# Editing a minibinder against a bacterial NifU domain protein

The target was the bacterial NIF system FeS cluster assembly NifU C-terminal domain-containing protein.

Target sequence: MEQIIPQQHRELASRIELALSQIRPYLEADAGDITLKEITEDLVVKVELHGSCVDCSLISMTMKGGVESAIKSVAPEIKSIEAINL

Starting binder: HRIIRELKREIRKYKRMQKKGGKFRLAMNILVFQVLQIIQKFEKTGKIDKSIARIVAKNLKAALKLLKKKGASKKDIRFVKIQIKLVKKLLAQ

This is the structural model for those sequences.
């Protein structure tokens, strides 16, 4: 896996992983998941959203909002959050 | 904190009424999670983090519009409306 997390951001990545772990119980009933893929040098956090989507527009928006709120709670220094869906 | 207690109470009430397999269940659970971020930050710091509350209020409002357009139940819509009202009260403090 080509995960590039700058050394000075390794503690930040740990906080982000903790925040993502808090979301997962709310996703499990519908086989959803979310994984951290990258933190760029300029503090863009890239995540991948997994799971089937009965209504993709509502799910995509609420998932991004959930990720945004969780990460900002523990890592206010993040510039932006991007969802990488194939 | 009275508004925080009301948020928690309404979440518990909604979760007891929520049915397994509902069409909007995943989206509603994620909205509950977002409101819980406000509560958890308050319980950890003793302060309302208004930047988180603004994010959550914006997301609740956007979700409400989509839920109405897509025909969500009155119980789902009422819950979101109540959360918006309470979060807006937190922002007005």
């Amino acid at each position: 896996m080509e995960q590039i997390i700058p050394q000075q951001h390794r503690e930040l990545a740990s906080r982000i992983e903790l925040a993502l772990s808090q979301i997962r119980p709310y996703l499990e009933a519908d086989a959803g998941d979310i994984t951290l893929k990258e933190i760029t040098e300029d503090l863009v956090v890239k995540v991948e959203l997994h799971g089937s989507c009965v209504d993709c527009s509502l799910i995509s928006m609420t998932m991004k909002g959930g990720v945004e709120s969780a990460i900002k709670s523990v890592a206010p220094e993040i510039k932006s959050i991007e969802a990488i869906n194939l | 904190h009275r508004i925080i207690r009301e948020l928690k109470r309404e979440i518990r009430k909604y979760k007891r009424m929520q049915k397994k397999g509902g069409k909007f269940r995943l989206a509603m659970n994620i909205l509950v999670f977002q409101v819980l971020q406000i509560i958890q930050k308050f319980e950890k710091t003793g302060k309302i983090d208004k930047s988180i509350a603004r994010i959550v209020a914006k997301n609740l409002k956007a979700a409400l519009k989509l839920l109405k357009k897509k025909g969500a139940s009155k119980k789902d819509i009422r819950f979101v409306k109540i959360q918006i009202k309470l979060v807006k009260k937190l922002l007005a403090q």

All structures and binding changes described here were predicted by computation, not observed in experiments.

1. The first mutant changed the binder from L to W at position 36 and K to N at position 41. L36 had packed against target Y26, and K41 had grazed target S73. This sequence was predicted to bind about as tightly as the starting design, which remained the baseline. Both new residues only brushed those same partners, and contacts gained elsewhere brought no clear benefit.

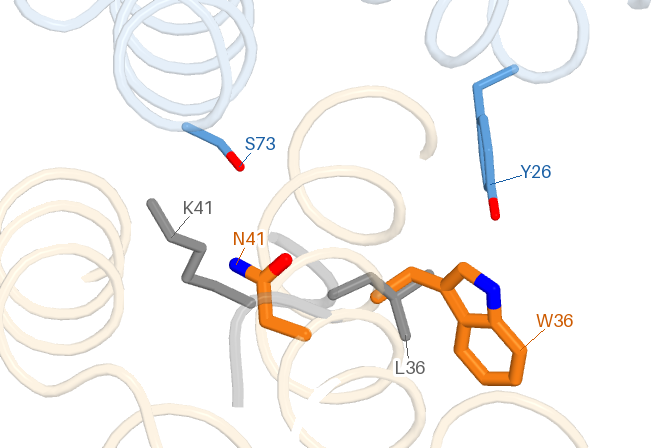
L to W at position 36 and K to N at position 41 (old side chains gray, new orange), with target Y26 and S73 (blue). Each close-up shows one of several predicted models, with close polar atoms joined by dashes; some don't hold up in repeat predictions, and the text doesn't count them.

2. The edits were A to F at position 27 and Q to I at position 34. A27 had touched target L58, while Q34 had lain against target G65 and G66 and hydrogen-bonded to the backbone of T62. Relative to the baseline, the pair lowered predicted affinity. No reliable binding arrangement emerged; crowding at position 27 or loss of the hydrogen bond may have been responsible.

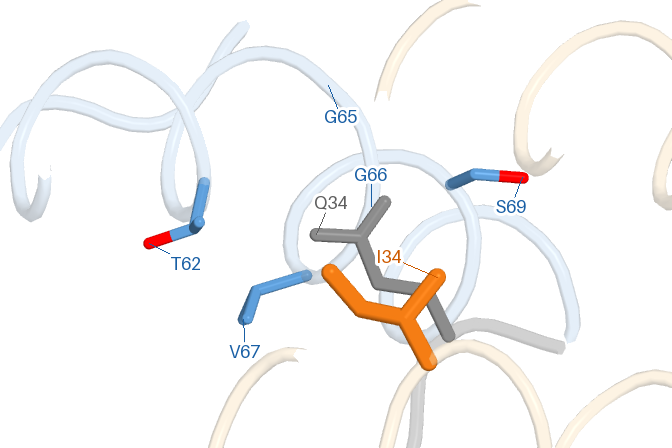
Q to I at position 34, with target T62, G65 and G66.

3. The edit was F to Y at position 33, whose ring had sat among target Q22, I23, Y26, G66 and A70. Introducing it decreased computed affinity. The complex could not be modelled with confidence, but the added hydroxyl plausibly fitted poorly in a largely nonpolar pocket.

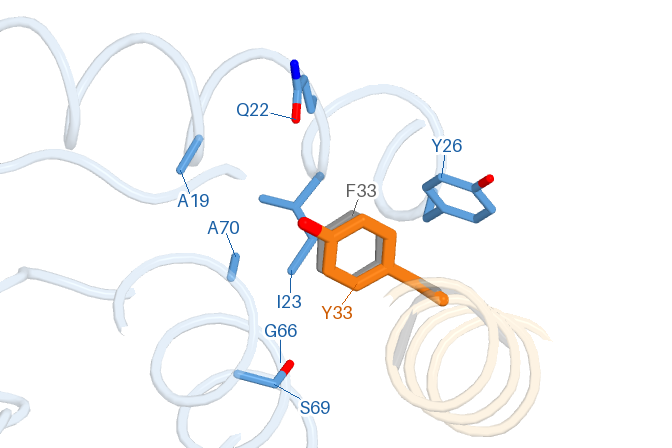
F to Y at position 33, with target Q22, I23, Y26 and A70.

4. This mutant combined L to H at position 26 with A to Y at position 27. L26 had contacted target L27, D30 and I59, and A27 had met target L58. In silico, affinity fell sharply, and the binder's placement became uncertain. Polar histidine may have spoiled a hydrophobic contact, or tyrosine may have needed more room than alanine left.

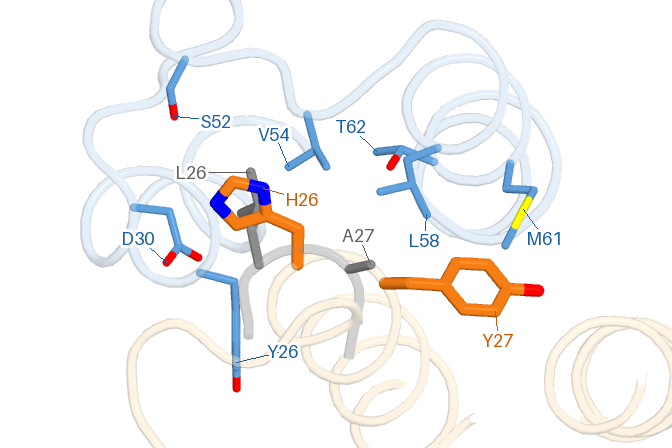
L to H at position 26 and A to Y at position 27, with target D30, L58 and T62.

5. The edits were F to I at position 33, in the pocket by target I23 and Y26, and K to H at position 41, which had skimmed target S73. The resulting sequence was predicted to bind more loosely. Its contacts were unresolved, although isoleucine probably could not fill the space left by the ring.

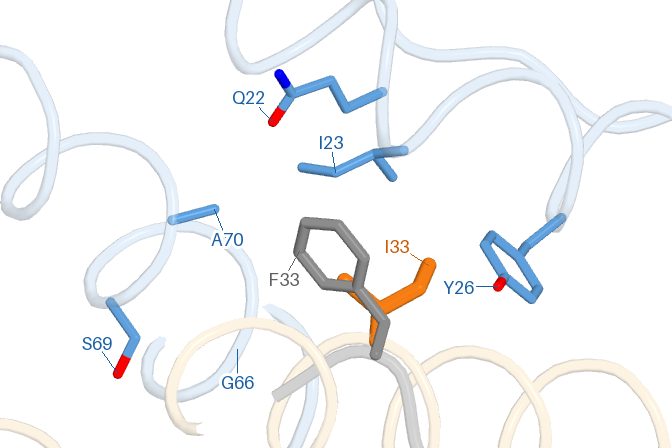
F to I at position 33, with target I23, Y26 and A70.

6. Next came V to R at position 32 and I to L at position 55. V32 had scarcely reached target Y26, and I55 had rested on target K72. Against the baseline, the pair raised predicted affinity, and both edits were carried forward. R32 now packed against target Y26 and L55 against target E68 and S69, though binder N29 and Q37 lost some packing. Arginine's reach, leucine's different branching or both could explain the gain.

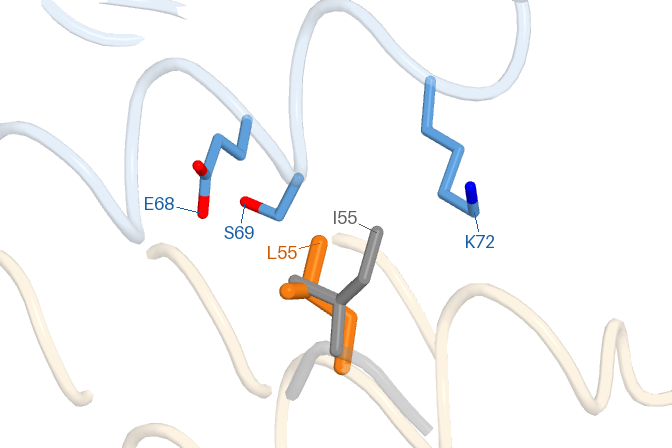
I to L at position 55, with target E68, S69 and K72.

7. The edits were I to N at position 52, which had lightly touched target S73, and A to L at position 62, which had packed against target M61. Introducing them decreased modelled affinity. N52 hydrogen-bonded to target S69, and L62 stayed on M61. The new bond perhaps failed to repay the loss of a hydrophobic side chain, or leucine was too bulky.

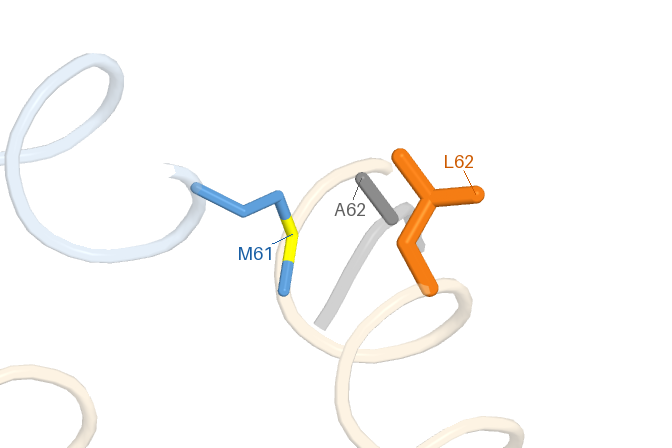
A to L at position 62, with target M61.

8. This mutant carried N to F at position 29 and N to Y at position 59. N29 had hydrogen-bonded to target D30, and N59 had brushed target M61, G65 and E68. In silico, affinity fell. F29 met target Y26, while Y59 lay along target M61, K64 and G65 and hydrogen-bonded to E68. However, binder L26 and I30 lost their packing with target L27, as did binder L36 with target Y26, suggesting that the new rings displaced more useful contacts.

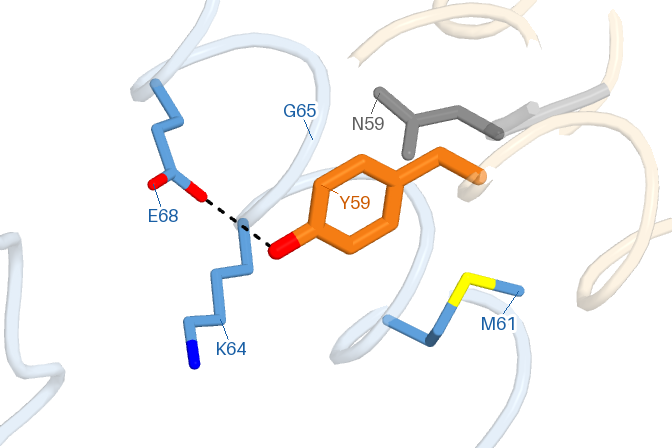
N to Y at position 59, with target M61, K64, G65 and E68.

9. The edits were Q to R at position 34 and K to I at position 70. Q34 had bonded to the target backbone at T62, and K70 had leaned on target L58. The sequence containing both was predicted to bind far more loosely, with no dependable bound structure. Arginine may have been too long for the close approach to target G65 and G66, but its effect was not isolated.

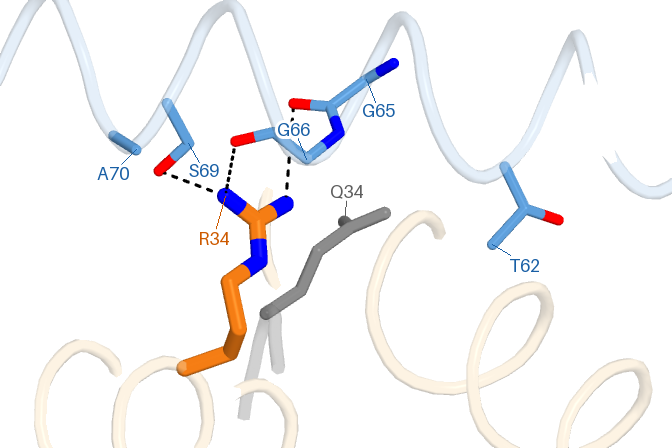
Q to R at position 34, with target T62, G65 and G66.

10. This mutant paired A to Q at position 27, beside target L58, with N to L at position 59, in light contact with target M61, G65 and E68. Compared with the baseline, predicted affinity dropped steeply. The new contacts could not be assigned. Every enlargement of A27 had accompanied a loss, hinting at limited room, though each came with a second edit.

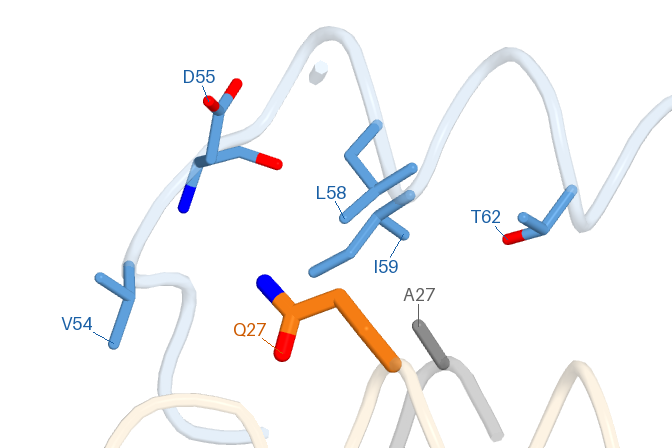
A to Q at position 27, with target L58, I59 and T62.

11. The edit was Q to L at position 37, which had packed against target S69. Introducing it increased predicted affinity, and this mutant became the baseline. L37 reached target A70 as well as S69. Binder Q34 moved its hydrogen bond from target T62 to S69, and binder N59 gained one to the backbone of target G65. Leucine probably suited this partly nonpolar patch and helped its neighbours settle.

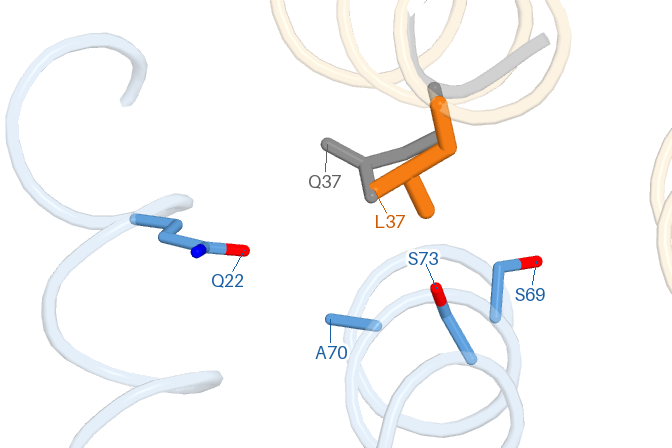
Q to L at position 37, with target S69, A70 and S73.

12. The edits were Q to Y at position 34, which had touched target G66 and bonded to S69, and A to W at position 62, which had met target M61. In silico, they greatly lowered affinity. No trustworthy complex was obtained; either large ring might have held the binder's helices away from the target.

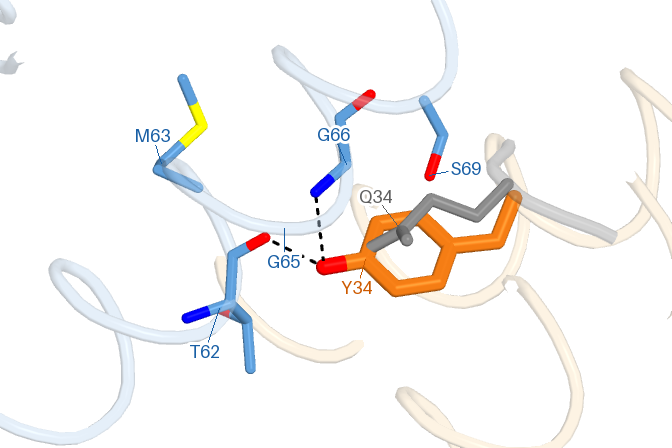
Q to Y at position 34, with target T62, G66 and S69.

13. The edit was L to I at position 66, which had rested against target L58. The sequence containing it was expected to bind more loosely. I66 still touched L58, so the contacts did not explain the loss.

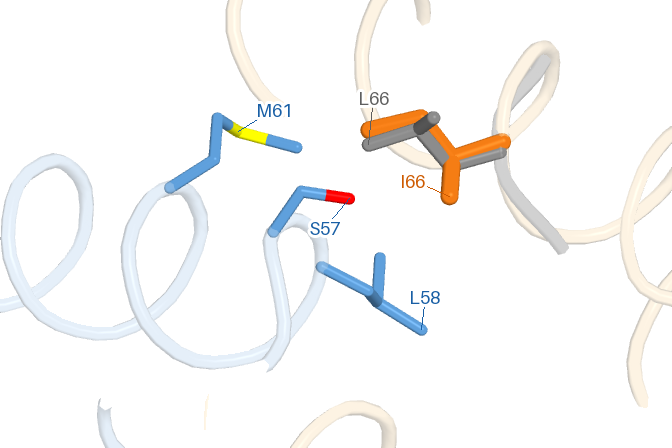
L to I at position 66, with target S57, L58 and M61.

14. This mutant combined Q to K at position 40 with K to S at position 70. Q40 had made no lasting target contact, and K70 by then only grazed target D55 and S57. Relative to the baseline, the pair raised computed affinity and was kept. Neither new residue steadily touched the target, leaving the gain unexplained by contacts.

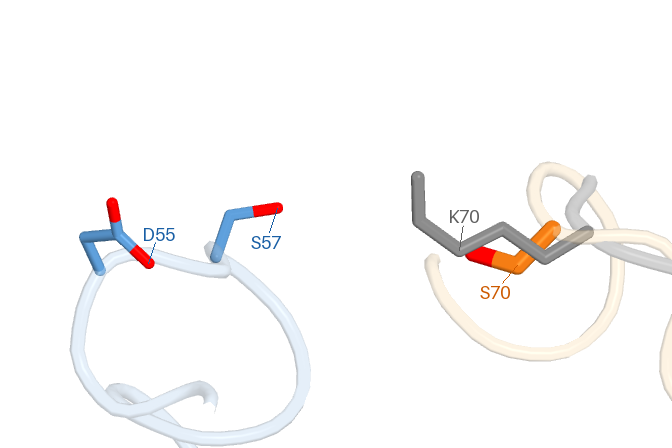
K to S at position 70, with target D55 and S57.

15. The edit was R to Q at position 25. R25 had formed a salt bridge with target D30 and a hydrogen bond to the backbone of target A29. Introducing glutamine left predicted affinity about the same, and the baseline retained R25. Q25 lost both interactions, which perhaps added little because water competed for those groups.

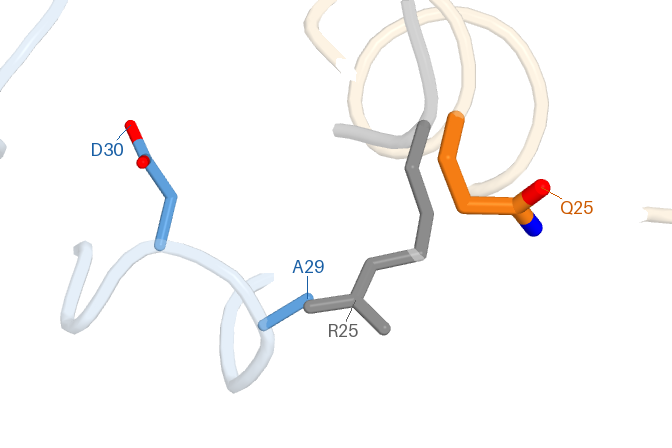
R to Q at position 25, with target A29 and D30.

16. The edits were R to I at position 32, which had packed against target Y26, and A to G at position 63, which had brushed target L58, M61 and T62. In silico, affinity declined. I32 made no steady contact, G63 only grazed L58, and binder A62 lost its packing with M61. Shorter reach at position 32 or glycine's tendency to loosen helices could have contributed.

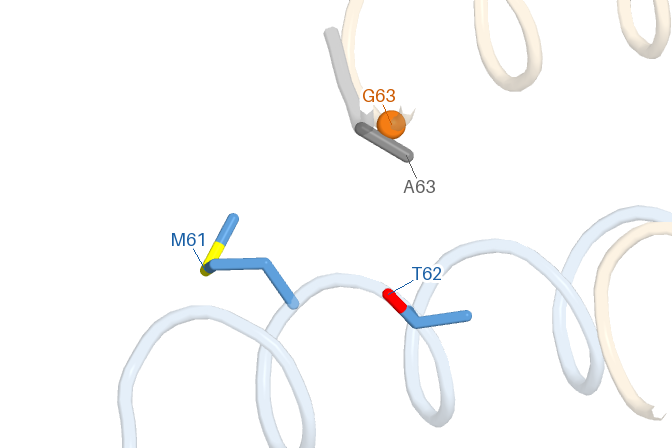
A to G at position 63, with target M61 and T62.

17. The edit was F to V at position 33, which had contacted target Q22, I23, Y26 and A70. This sequence was predicted to bind much more loosely. V33 retained only I23 and Y26, and despite new contacts to target D30, binder A27 and R32 lost packing with target T62 and Y26, respectively. Valine most likely left the pocket underfilled.

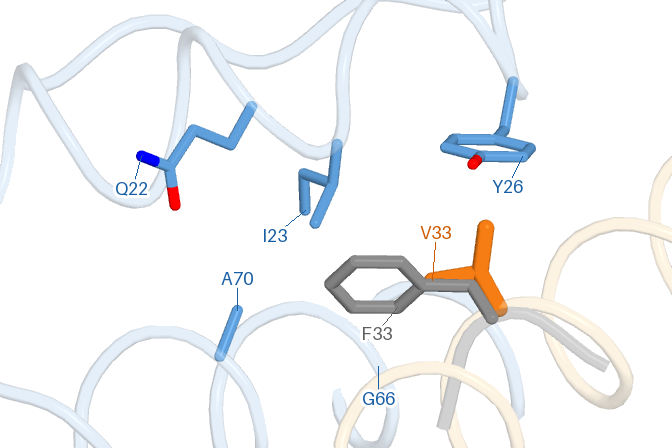
F to V at position 33, with target Q22, I23, Y26 and A70.

The best design was mutant 14, predicted to bind far more tightly than the start. It carried V to R at position 32, Q to L at position 37, Q to K at position 40, I to L at position 55 and K to S at position 70.

Final binder: HRIIRELKREIRKYKRMQKKGGKFRLAMNILRFQVLLIIKKFEKTGKIDKSIARLVAKNLKAALKLLKKSGASKKDIRFVKIQIKLVKKLLAQ

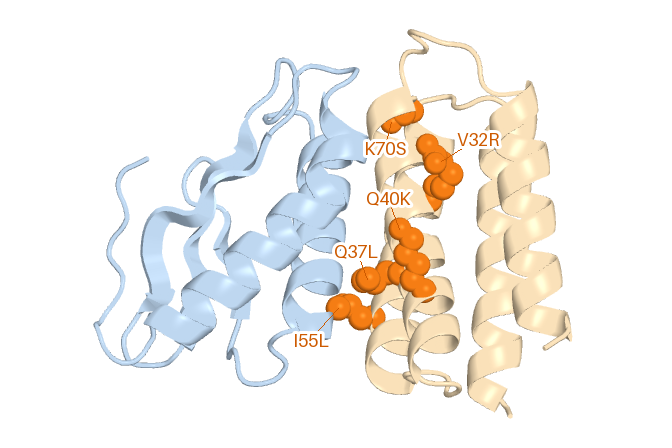
The final complex, with the target pale blue, the binder pale orange and the edited side chains as orange spheres.

The predictions favored a largely hydrophobic face built from the binder's second and third helices. Phenylalanine suited position 33, between target I23, Y26 and A70, better than tyrosine or valine. Binder L26 and I30 covered target L27, while leucine was preferred at position 37, by target S69, and at position 66, by target L58. Binder Q34 and N59 supplied amide hydrogen bonds around target G65 and S69. R32 with L55, and K40 with S70, were supported only as pairs.

The predictions argued against replacing F33 and, less certainly because the edits were paired, against bulkier residues at binder positions 27, 34, 59 and 62, polar ones at 26 and 52, and glycine at 63. Preserving close packing appeared to matter more than keeping the salt bridge to target D30.